# Nanobody substitutions against ribosomal protein bS20

The surface covered by this nanobody lay on bS20, a small ribosomal subunit protein from Bacillota. It was mostly helical, taking in a short loop near the middle of the chain and the C-terminal end of the sequence shown.

Target sequence: MPNIKSAVKRAKTSEKRRALRASQKSALRTAIKKFEQTVANASSEEAQAAYSQVQKKLDKAVTKGLLHKNAARRQKSRLAKKIHNA

Starting nanobody: QVQLQESGGGLVQAGGSLRLSCTASGRTGSIRTIGWFRQAPGKEREFVATVNLIVGRTDYADSVKGRFTISRDNAKNTVYLQMNSLKPEDTAVYYCAALLRGYRQTPENYDYWGQGTQVTVSS

Backbone model:
Amino acid sequence: MPNIKSAVKRAKTSEKRRALRASQKSALRTAIKKFEQTVANASSEEAQAAYSQVQKKLDKAVTKGLLHKNAARRQKSRLAKKIHNA
Amino acid sequence: QVQLQESGGGLVQAGGSLRLSCTASGRTGSIRTIGWFRQAPGKEREFVATVNLIVGRTDYADSVKGRFTISRDNAKNTVYLQMNSLKPEDTAVYYCAALLRGYRQTPENYDYWGQGTQVTVSS
Repeated sequence: MPNIKSAVKRAKTSEKRRALRASQKSALRTAIKKFEQTVANASSEEAQAAYSQVQKKLDKAVTKGLLHKNAARRQKSRLAKKIHNA
Repeated sequence: QVQLQESGGGLVQAGGSLRLSCTASGRTGSIRTIGWFRQAPGKEREFVATVNLIVGRTDYADSVKGRFTISRDNAKNTVYLQMNSLKPEDTAVYYCAALLRGYRQTPENYDYWGQGTQVTVSS
């Protein structure tokens, strides 16, 4: 017979994992929004630093399974276009 | 605070090639985009090509697409304009310019300008 205490433990662990992933996705969206706000009035040096940081965060999100590599590639292209058009 | 030095202009036969150089000095970290513009006698200064120094994206005027290529050498703070298949209509003074912000195809938005280099294409 299945162990009821083991099933409860697995359910709590799964809920904790889902909450962590949601928090990480929210942090990524916040970082992207901060980049977009920064680049609007940034010096070239500030924009370069902000772009490097957001690229690192996108790459890490792919490694963590939070984002497909194709989605990260599209985001990098979109953000590069914002610097280009600023 | 930024100085731009152009070189590579000259006289060339139609169908020939030239490579222009633009070397930046001073506080170059503030520059977002380097652009090439040209001005023929009696005409307004017109956009030719740009390269964004942060993300590496380029733009070209329709009249030069496929014939001109803008590139950069970060180690030398230098931007190049390779001009192939030159036509008499390409005859102009070519200027490099540095953009800190604003629309990259509008010469009035550029804060720093080189002295210009003459390109003459004979038929």

Every structure and binding change described here came from a computational prediction, and none was observed experimentally. Numbering runs sequentially along each chain, with no antibody scheme. In each round a script made substitutions in the parent sequence, the best nanobody up to that point. The starting nanobody could not be placed reliably on the target.

## Round 1: p.Thr58Arg and p.Asp59Glu

Together, p.Thr58Arg and p.Asp59Glu in CDR2 were predicted to impair binding. They added a positive charge and lengthened an acidic side chain, but neither parent nor variant had a dependable pose from which to explain the result.

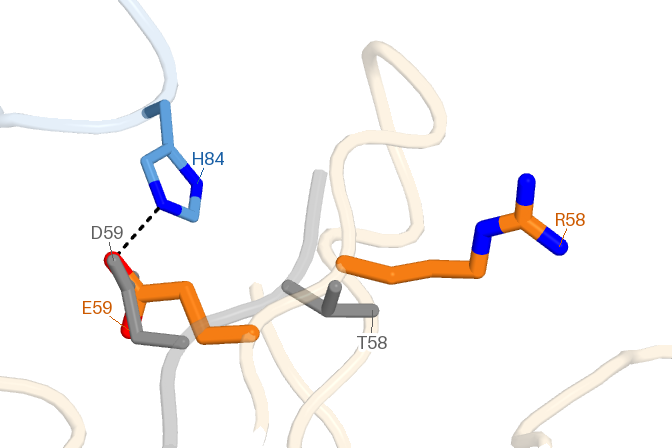
p.Thr58Arg and p.Asp59Glu are shown with target His84, with old side chains in gray, new ones in orange and target residues in blue. The close-ups each come from a single predicted structure, whose polar contacts are dashed; a bond that most other predictions lack is treated as absent in the text.

## Round 2: p.Ser30Thr and p.Thr58Asp

Combining p.Ser30Thr in CDR1 with p.Thr58Asp in CDR2 was also predicted to impair binding. An extra methyl group and a negative charge left the complex just as uncertain, so there were no contacts to interpret. The starting sequence remained the parent.

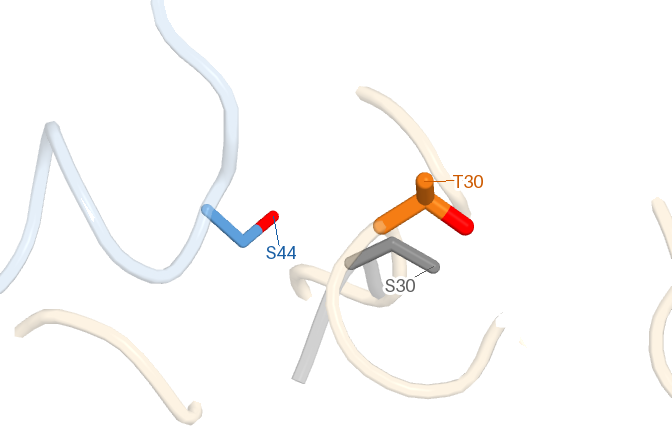
p.Ser30Thr is shown with target Ser44.

## Round 3: p.Ile34Thr, p.Arg57Ile and p.Leu99Thr

The trio p.Ile34Thr, p.Arg57Ile and p.Leu99Thr was predicted to improve binding, and all three entered the parent sequence. A credible pose appeared, with Ile57 of CDR2 resting against target Ala80 and His84. A nonpolar side chain plausibly suited that patch better than arginine, especially with target Lys81 nearby. Neither Thr34 in CDR1 nor Thr99 in CDR3 touched the target consistently, though either could have helped by shaping the loops.

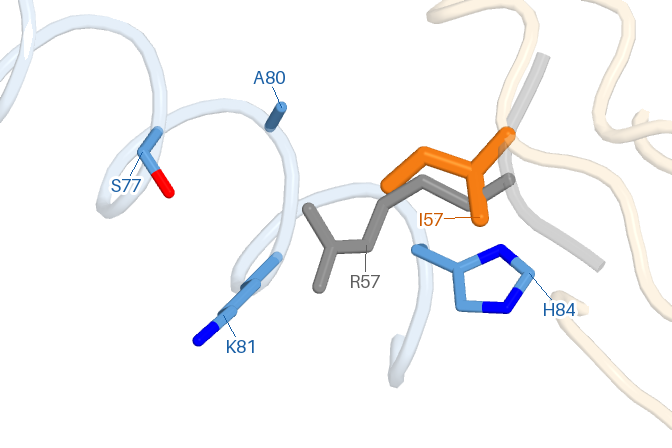
p.Arg57Ile is shown with target Ser77, Ala80, Lys81 and His84.

## Round 4: p.Gly29Ser and p.Arg104Tyr

With p.Gly29Ser and p.Arg104Tyr, binding was predicted to be severely impaired, and the pose became unreliable. Gly29 in CDR1 had formed a main-chain hydrogen bond with the backbone of target Ser44, while Arg104 in CDR3 had only grazed target Ala86. Lost glycine flexibility or lost charge could have been responsible.

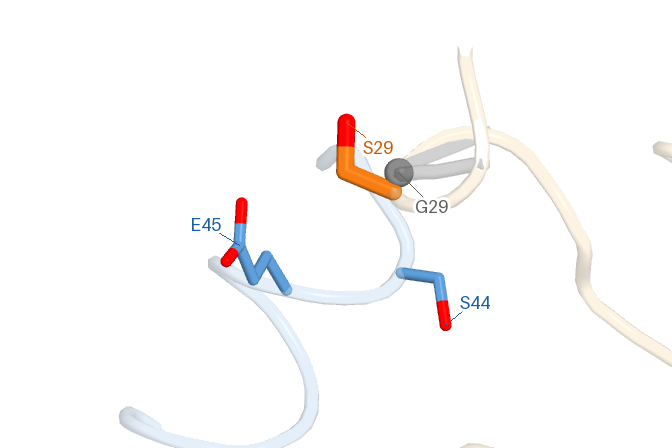
p.Gly29Ser is overlaid on the parent's pose, with target Ser44 and Glu45.

## Round 5: p.Ile31Leu, p.Leu53Tyr and p.Gly102Pro

Introducing p.Ile31Leu, p.Leu53Tyr and p.Gly102Pro was predicted to impair binding greatly, leaving no trustworthy placement. The backbone of Ile31 in CDR1 had hydrogen-bonded to target Ser44, and Leu53 in CDR2 had brushed target Ser44 and Gln48. Gly102 in CDR3 had bonded backbone to backbone with target Ala86. Proline, rigid and lacking an amide hydrogen, was a plausible but unproven culprit.

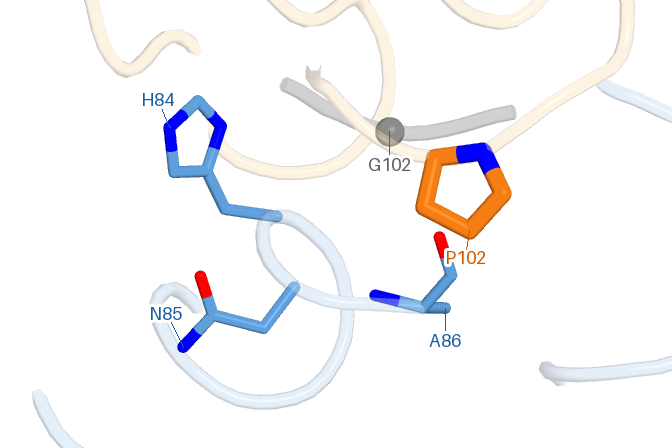
p.Gly102Pro is overlaid on the parent's pose, with target His84, Asn85 and Ala86.

## Round 6: p.Gly29Gln and p.Arg32Thr

The CDR1 pair p.Gly29Gln and p.Arg32Thr was predicted to impair binding sharply. The pose dissolved, and with it the Gly29 bond to target Ser44. Arg32 had hydrogen-bonded to the backbone of target Val39 and Ala42, where a helix gave way to the loop. Exposed carbonyls at a helix end suit a long, positive donor, and threonine was probably too short to substitute.

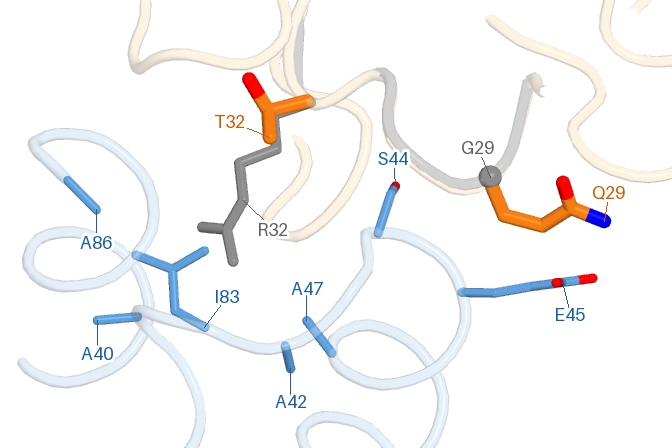
p.Arg32Thr and p.Gly29Gln are overlaid on the parent's pose, with target residues including Ala40, Ala42, Ser44 and Glu45.

## Round 7: p.Gly29Thr, p.Ile31Phe and p.Ile57Tyr

Taken together, p.Gly29Thr, p.Ile31Phe and p.Ile57Tyr were predicted to leave binding about the same, and the parent stood. Phe31 kept the main-chain bond to target Ser44, and Tyr57 lay across target Ala80, Lys81 and His84. However, Thr29 merely skimmed target Ser44 and Glu45, and Gly102 lost its bond to target Ala86. Aromatic rings evidently fitted at 31 and 57, with gains and losses perhaps cancelling.

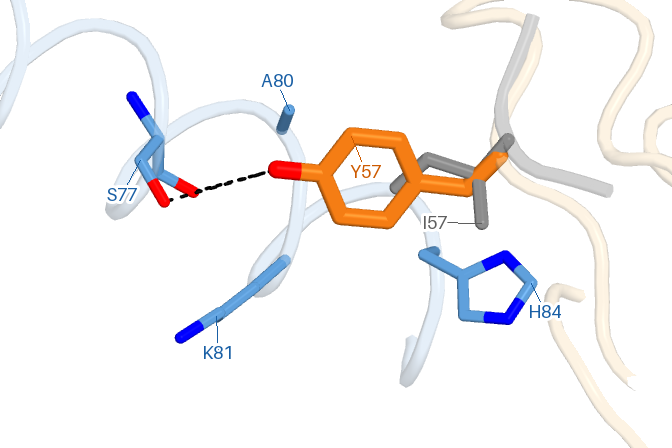
p.Ile57Tyr is shown with target Ser77, Ala80, Lys81 and His84.

## Round 8: p.Gly29Ala and p.Ile57Asp

Pairing p.Gly29Ala with p.Ile57Asp was predicted to impair binding heavily, and no clear pose survived. Alanine altered the residue bonded to target Ser44, but the larger threonine had just been tolerated there. Suspicion therefore fell on aspartate, whose short, charged side chain would poorly replace isoleucine against target Ala80 and His84.

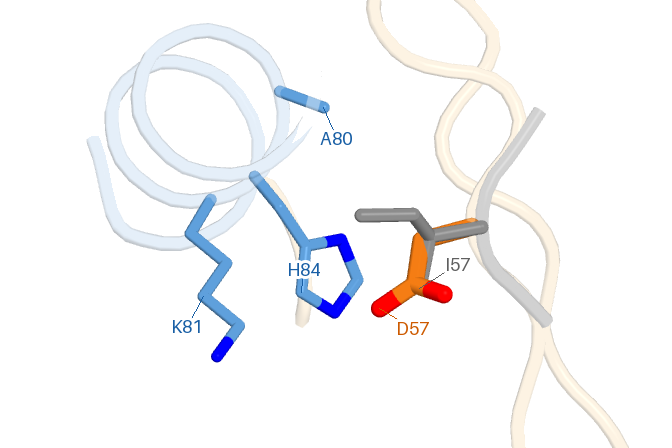
p.Ile57Asp is overlaid on the parent's pose, with target Ala80, Lys81 and His84.

## Round 9: p.Leu100Arg and p.Gly102Asn

In CDR3, p.Leu100Arg and p.Gly102Asn were predicted to improve binding, and both were kept. Position 102 exchanged its main-chain bond with target Ala86 for an asparagine that hydrogen-bonded to the backbone of target Ile83 and leaned on target His84. An amide is well suited to capping such a helix end. Position 100 made no lasting target contact before or after, so its share was unclear. The gain came although the binder's Asn52 lost its packing against target His84, and Tyr103 its backbone bond to that residue.

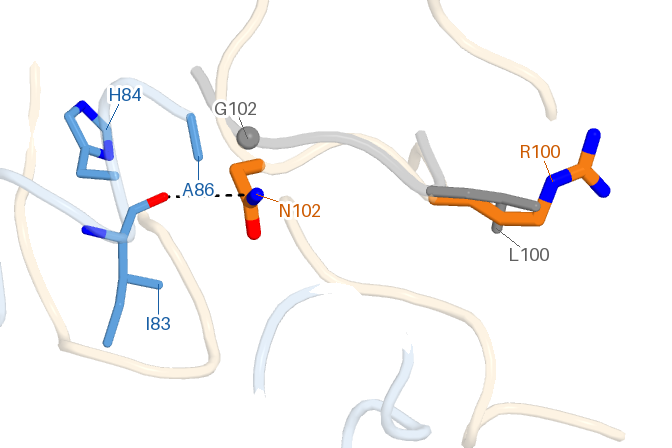
p.Gly102Asn and p.Leu100Arg are shown with target Ile83, His84 and Ala86.

## Round 10: p.Ile31Gln and p.Arg32Leu

For p.Ile31Gln with p.Arg32Leu, binding was predicted to be greatly impaired, and the nanobody could no longer be placed. In this parent, Arg32 had bonded to the backbone of target Val39, Ala40 and Ala42, which a leucine side chain cannot do. Glutamine might also have disturbed the main-chain bond from position 31 to target Ser44.

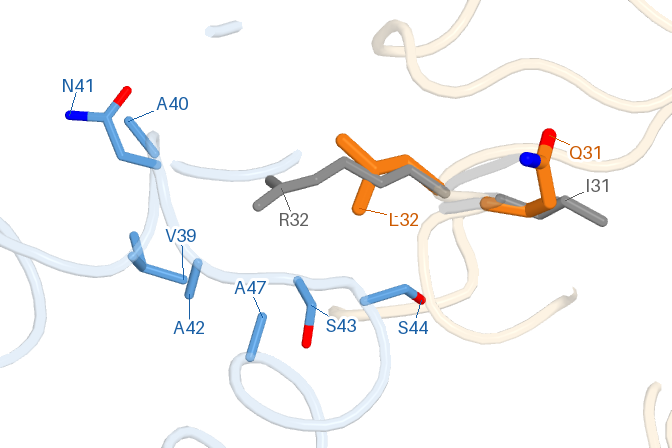
p.Arg32Leu and p.Ile31Gln are overlaid on the parent's pose, with target Val39 through Ser44 and Ala47.

## Round 11: p.Ile31His and p.Ile57Ser

The combination of p.Ile31His and p.Ile57Ser was predicted to impair binding markedly, with the pose lost. Ile57 had covered target Ala80, Lys81 and His84, and serine offered little nonpolar surface in its place. Because Ile31 had reached target Ser44 through its backbone, any effect of histidine was harder to read.

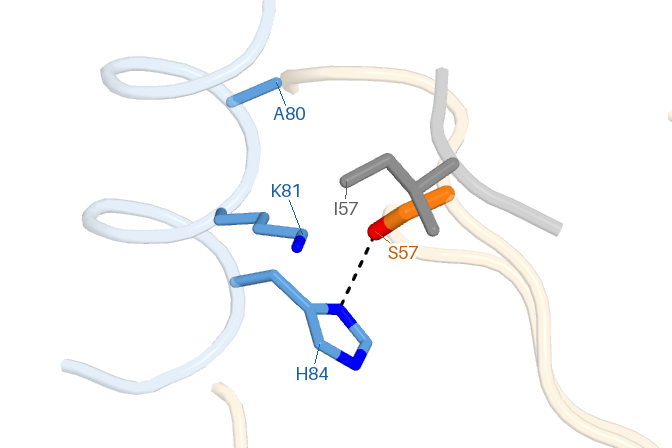
p.Ile57Ser is shown with target Ala80, Lys81 and His84.

## Round 12: p.Ile54Gln and p.Val55Phe

The CDR2 neighbours p.Ile54Gln and p.Val55Phe were predicted to impair binding severely, and the arrangement became uncertain. Ile54 had sat against target Ser44 and Ala47, and Val55 against target Tyr51, Ala80 and Ile83. Glutamine brought polarity to a largely nonpolar contact, while phenylalanine may have overfilled the space between the helices.

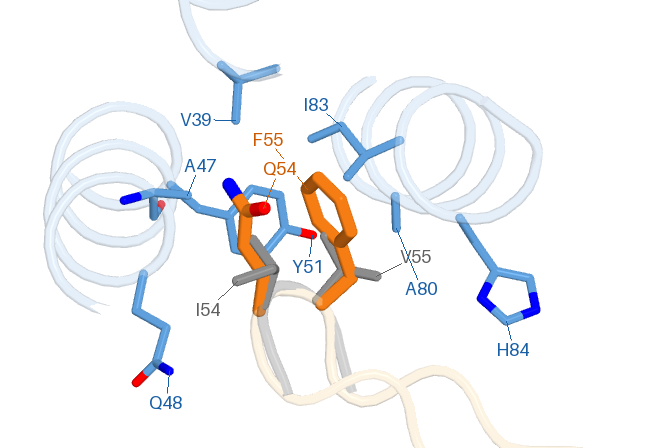
p.Val55Phe and p.Ile54Gln are overlaid on the parent's pose, with target residues including Ala47, Tyr51, Ala80 and Ile83.

## Round 13: p.Gly29His, p.Ile31Thr and p.Leu53Tyr

Binding with p.Gly29His, p.Ile31Thr and p.Leu53Tyr was predicted to be strongly impaired, with no convincing pose. All three sites had bordered target Ser44, Gly29 and Ile31 through main-chain hydrogen bonds and Leu53 through a glancing contact that extended to target Gln48. Changing them together may have upset that local fit.

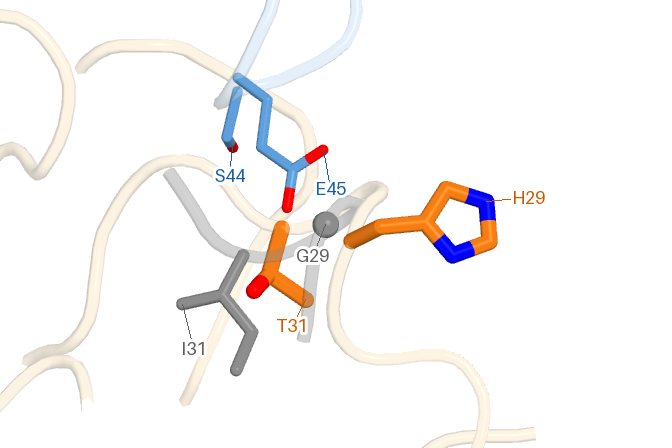
p.Gly29His and p.Ile31Thr are shown with target Ser44 and Glu45.

## Round 14: p.Leu53Trp and p.Asn109Asp

Together, p.Leu53Trp and p.Asn109Asp were predicted to improve binding greatly, and the variant became the parent sequence. Where Leu53 had only brushed the target, the backbone of Trp53 hydrogen-bonded to target Gln48. Gly29 and Arg32 gained bonds to target Ser44, and Tyr103 recovered its backbone bond with target His84. The indole may have settled CDR2 and its neighbours. Position 109 in CDR3 stayed without a persistent target contact, but its new negative charge might have helped against this basic protein, so neither substitution could take sole credit.

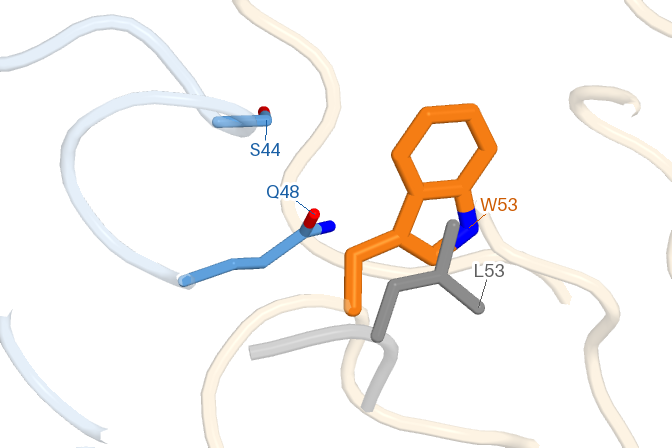
p.Leu53Trp is shown with target Ser44 and Gln48.

## Round 15: p.Gly29Ser and p.Ile57Leu

The pair p.Gly29Ser and p.Ile57Leu was predicted to leave binding essentially unchanged and was not adopted. Ser29 preserved the main-chain bonds to target Ser44, and Leu57 covered target Ala80, Lys81 and His84 as isoleucine had, although Asn52 lost a hydrogen bond to target His84. This tolerance of serine suggested that p.Arg104Tyr had caused the trouble in round 4, albeit in a different parent.

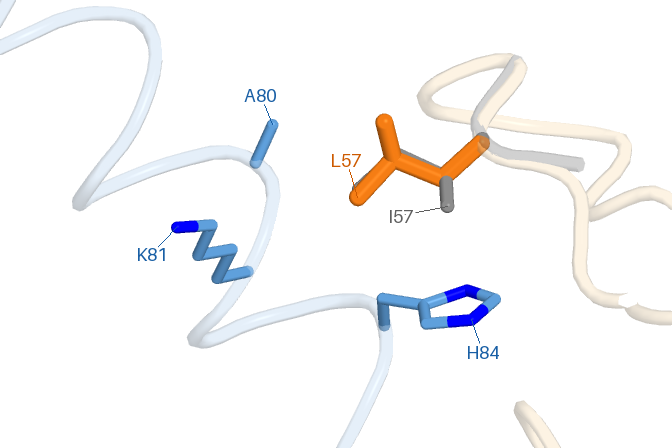
p.Ile57Leu is shown with target Ala80, Lys81 and His84.

## Round 16: p.Arg32Tyr, p.Asn52Val and p.Arg104Pro

Applying p.Arg32Tyr, p.Asn52Val and p.Arg104Pro was predicted to impair binding drastically, leaving the pose unresolved. Tyrosine was unlikely to reproduce the Arg32 bonds to target Ser44 and the backbone of target Val39, Ala40 and Ala42. Valine lacked the amide with which Asn52 had bonded to target His84. Proline could have distorted CDR3, even though Arg104 had scarcely reached target Ala86.

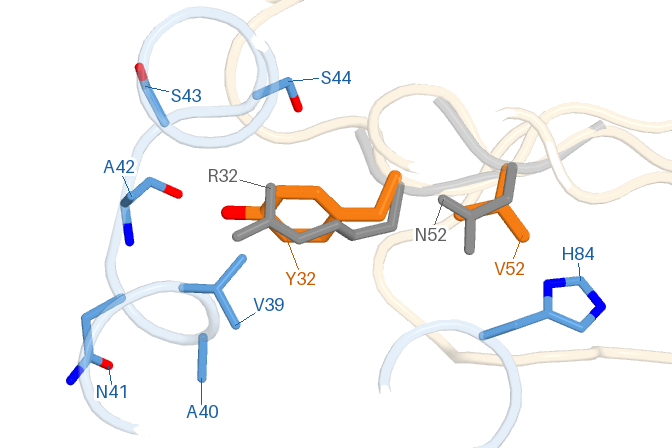
p.Arg32Tyr and p.Asn52Val are overlaid on the parent's pose, with target Val39 through Ser44 and His84.

## Round 17: p.Ser30Pro, p.Ile54His and p.Asp59Ile

The set p.Ser30Pro, p.Ile54His and p.Asp59Ile was predicted to impair binding steeply, and no reliable complex emerged. Ser30 had only grazed target Ser44, but proline could have strained the loop between Gly29 and Ile31. Histidine put a polar ring where Ile54 had met target Ser44 and Ala47, and isoleucine removed the Asp59 carboxylate that had bonded to target His84.

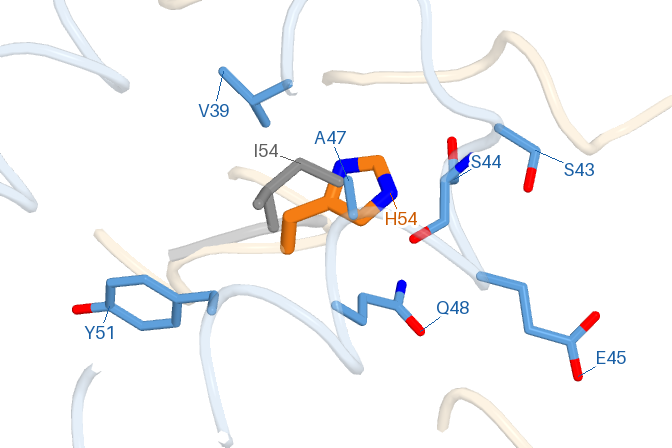
p.Ile54His is overlaid on the parent's pose, with target residues including Ser44, Ala47, Gln48 and Tyr51.

## Round 18: p.Val55Phe and p.Ile57Thr

With p.Val55Phe and p.Ile57Thr, binding was predicted to be badly impaired, and the placement became doubtful. Phenylalanine again may have been too large against target Tyr51, Ala80 and Ile83. Threonine kept the branching of isoleucine but offered less nonpolar surface to target Ala80, Lys81 and His84.

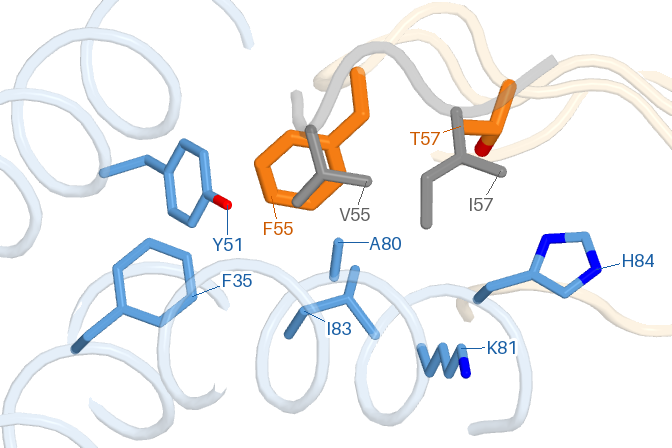
p.Val55Phe and p.Ile57Thr are shown with target Phe35, Tyr51, Ala80, Lys81, Ile83 and His84.

## Round 19: p.Asn52His and p.Trp53Leu

Combining p.Asn52His with p.Trp53Leu was predicted to impair binding greatly, and the pose was lost along with the bonds from Asn52 to target His84 and from Trp53 to target Gln48. Earlier parents had held a pose with Leu53, so the bulkier histidine probably contributed beyond the reversal at 53.

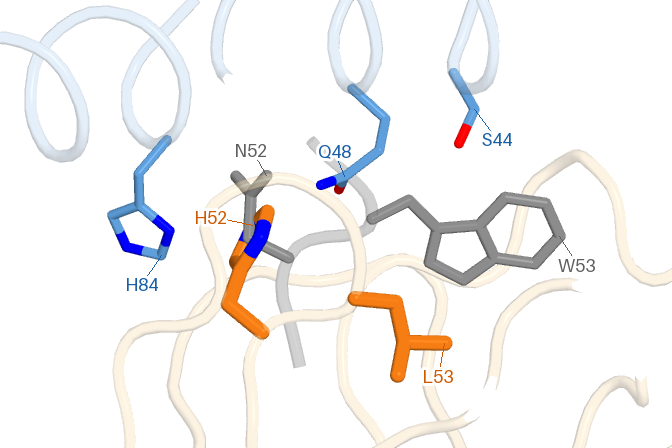
p.Asn52His and p.Trp53Leu are shown with target Ser44, Gln48 and His84.

## The resulting nanobody

The round 14 design was the best overall, carrying p.Ile34Thr, p.Leu53Trp, p.Arg57Ile, p.Leu99Thr, p.Leu100Arg, p.Gly102Asn and p.Asn109Asp. It was predicted to improve binding greatly over the start, with moderate confidence in the modelled interface.

Final nanobody: QVQLQESGGGLVQAGGSLRLSCTASGRTGSIRTTGWFRQAPGKEREFVATVNWIVGITDYADSVKGRFTISRDNAKNTVYLQMNSLKPEDTAVYYCAATRRNYRQTPEDYDYWGQGTQVTVSS

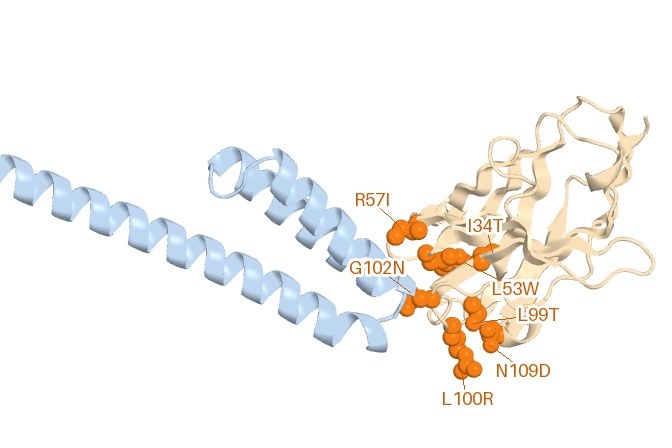
The whole final complex is shown with the target in pale blue, the binder in pale orange and side chains that differ from the start as orange spheres.

## What this target favored

The predictions favored a nonpolar CDR2 centre flanked by hydrogen bonds. Ile54 met target Ser44 and Ala47, and the compact Val55 met target Tyr51, Ala80 and Ile83. Position 57 suited a sizeable, largely hydrophobic residue over target Ala80, Lys81 and His84, with leucine and tyrosine tolerated in place of isoleucine.

On one flank, they favored the long donor Arg32 against the backbone of target Val39, Ala40 and Ala42. Main-chain bonds from 29 and 31 held target Ser44, best preserved with glycine or serine at 29 and isoleucine or phenylalanine at 31, while the backbone of Trp53 engaged target Gln48. On the other flank, the short polar side chains of Asn52, Asp59 and Asn102, together with Tyr103, gathered around target His84 and Ile83.

Since substitutions always came in groups, the warnings remained inferences. The predictions disfavored replacing Arg32, polar residues at 54, phenylalanine at 55, small polar or charged residues at 57, prolines in the contacting loops, and loss of the hydrogen-bonding partners of target His84.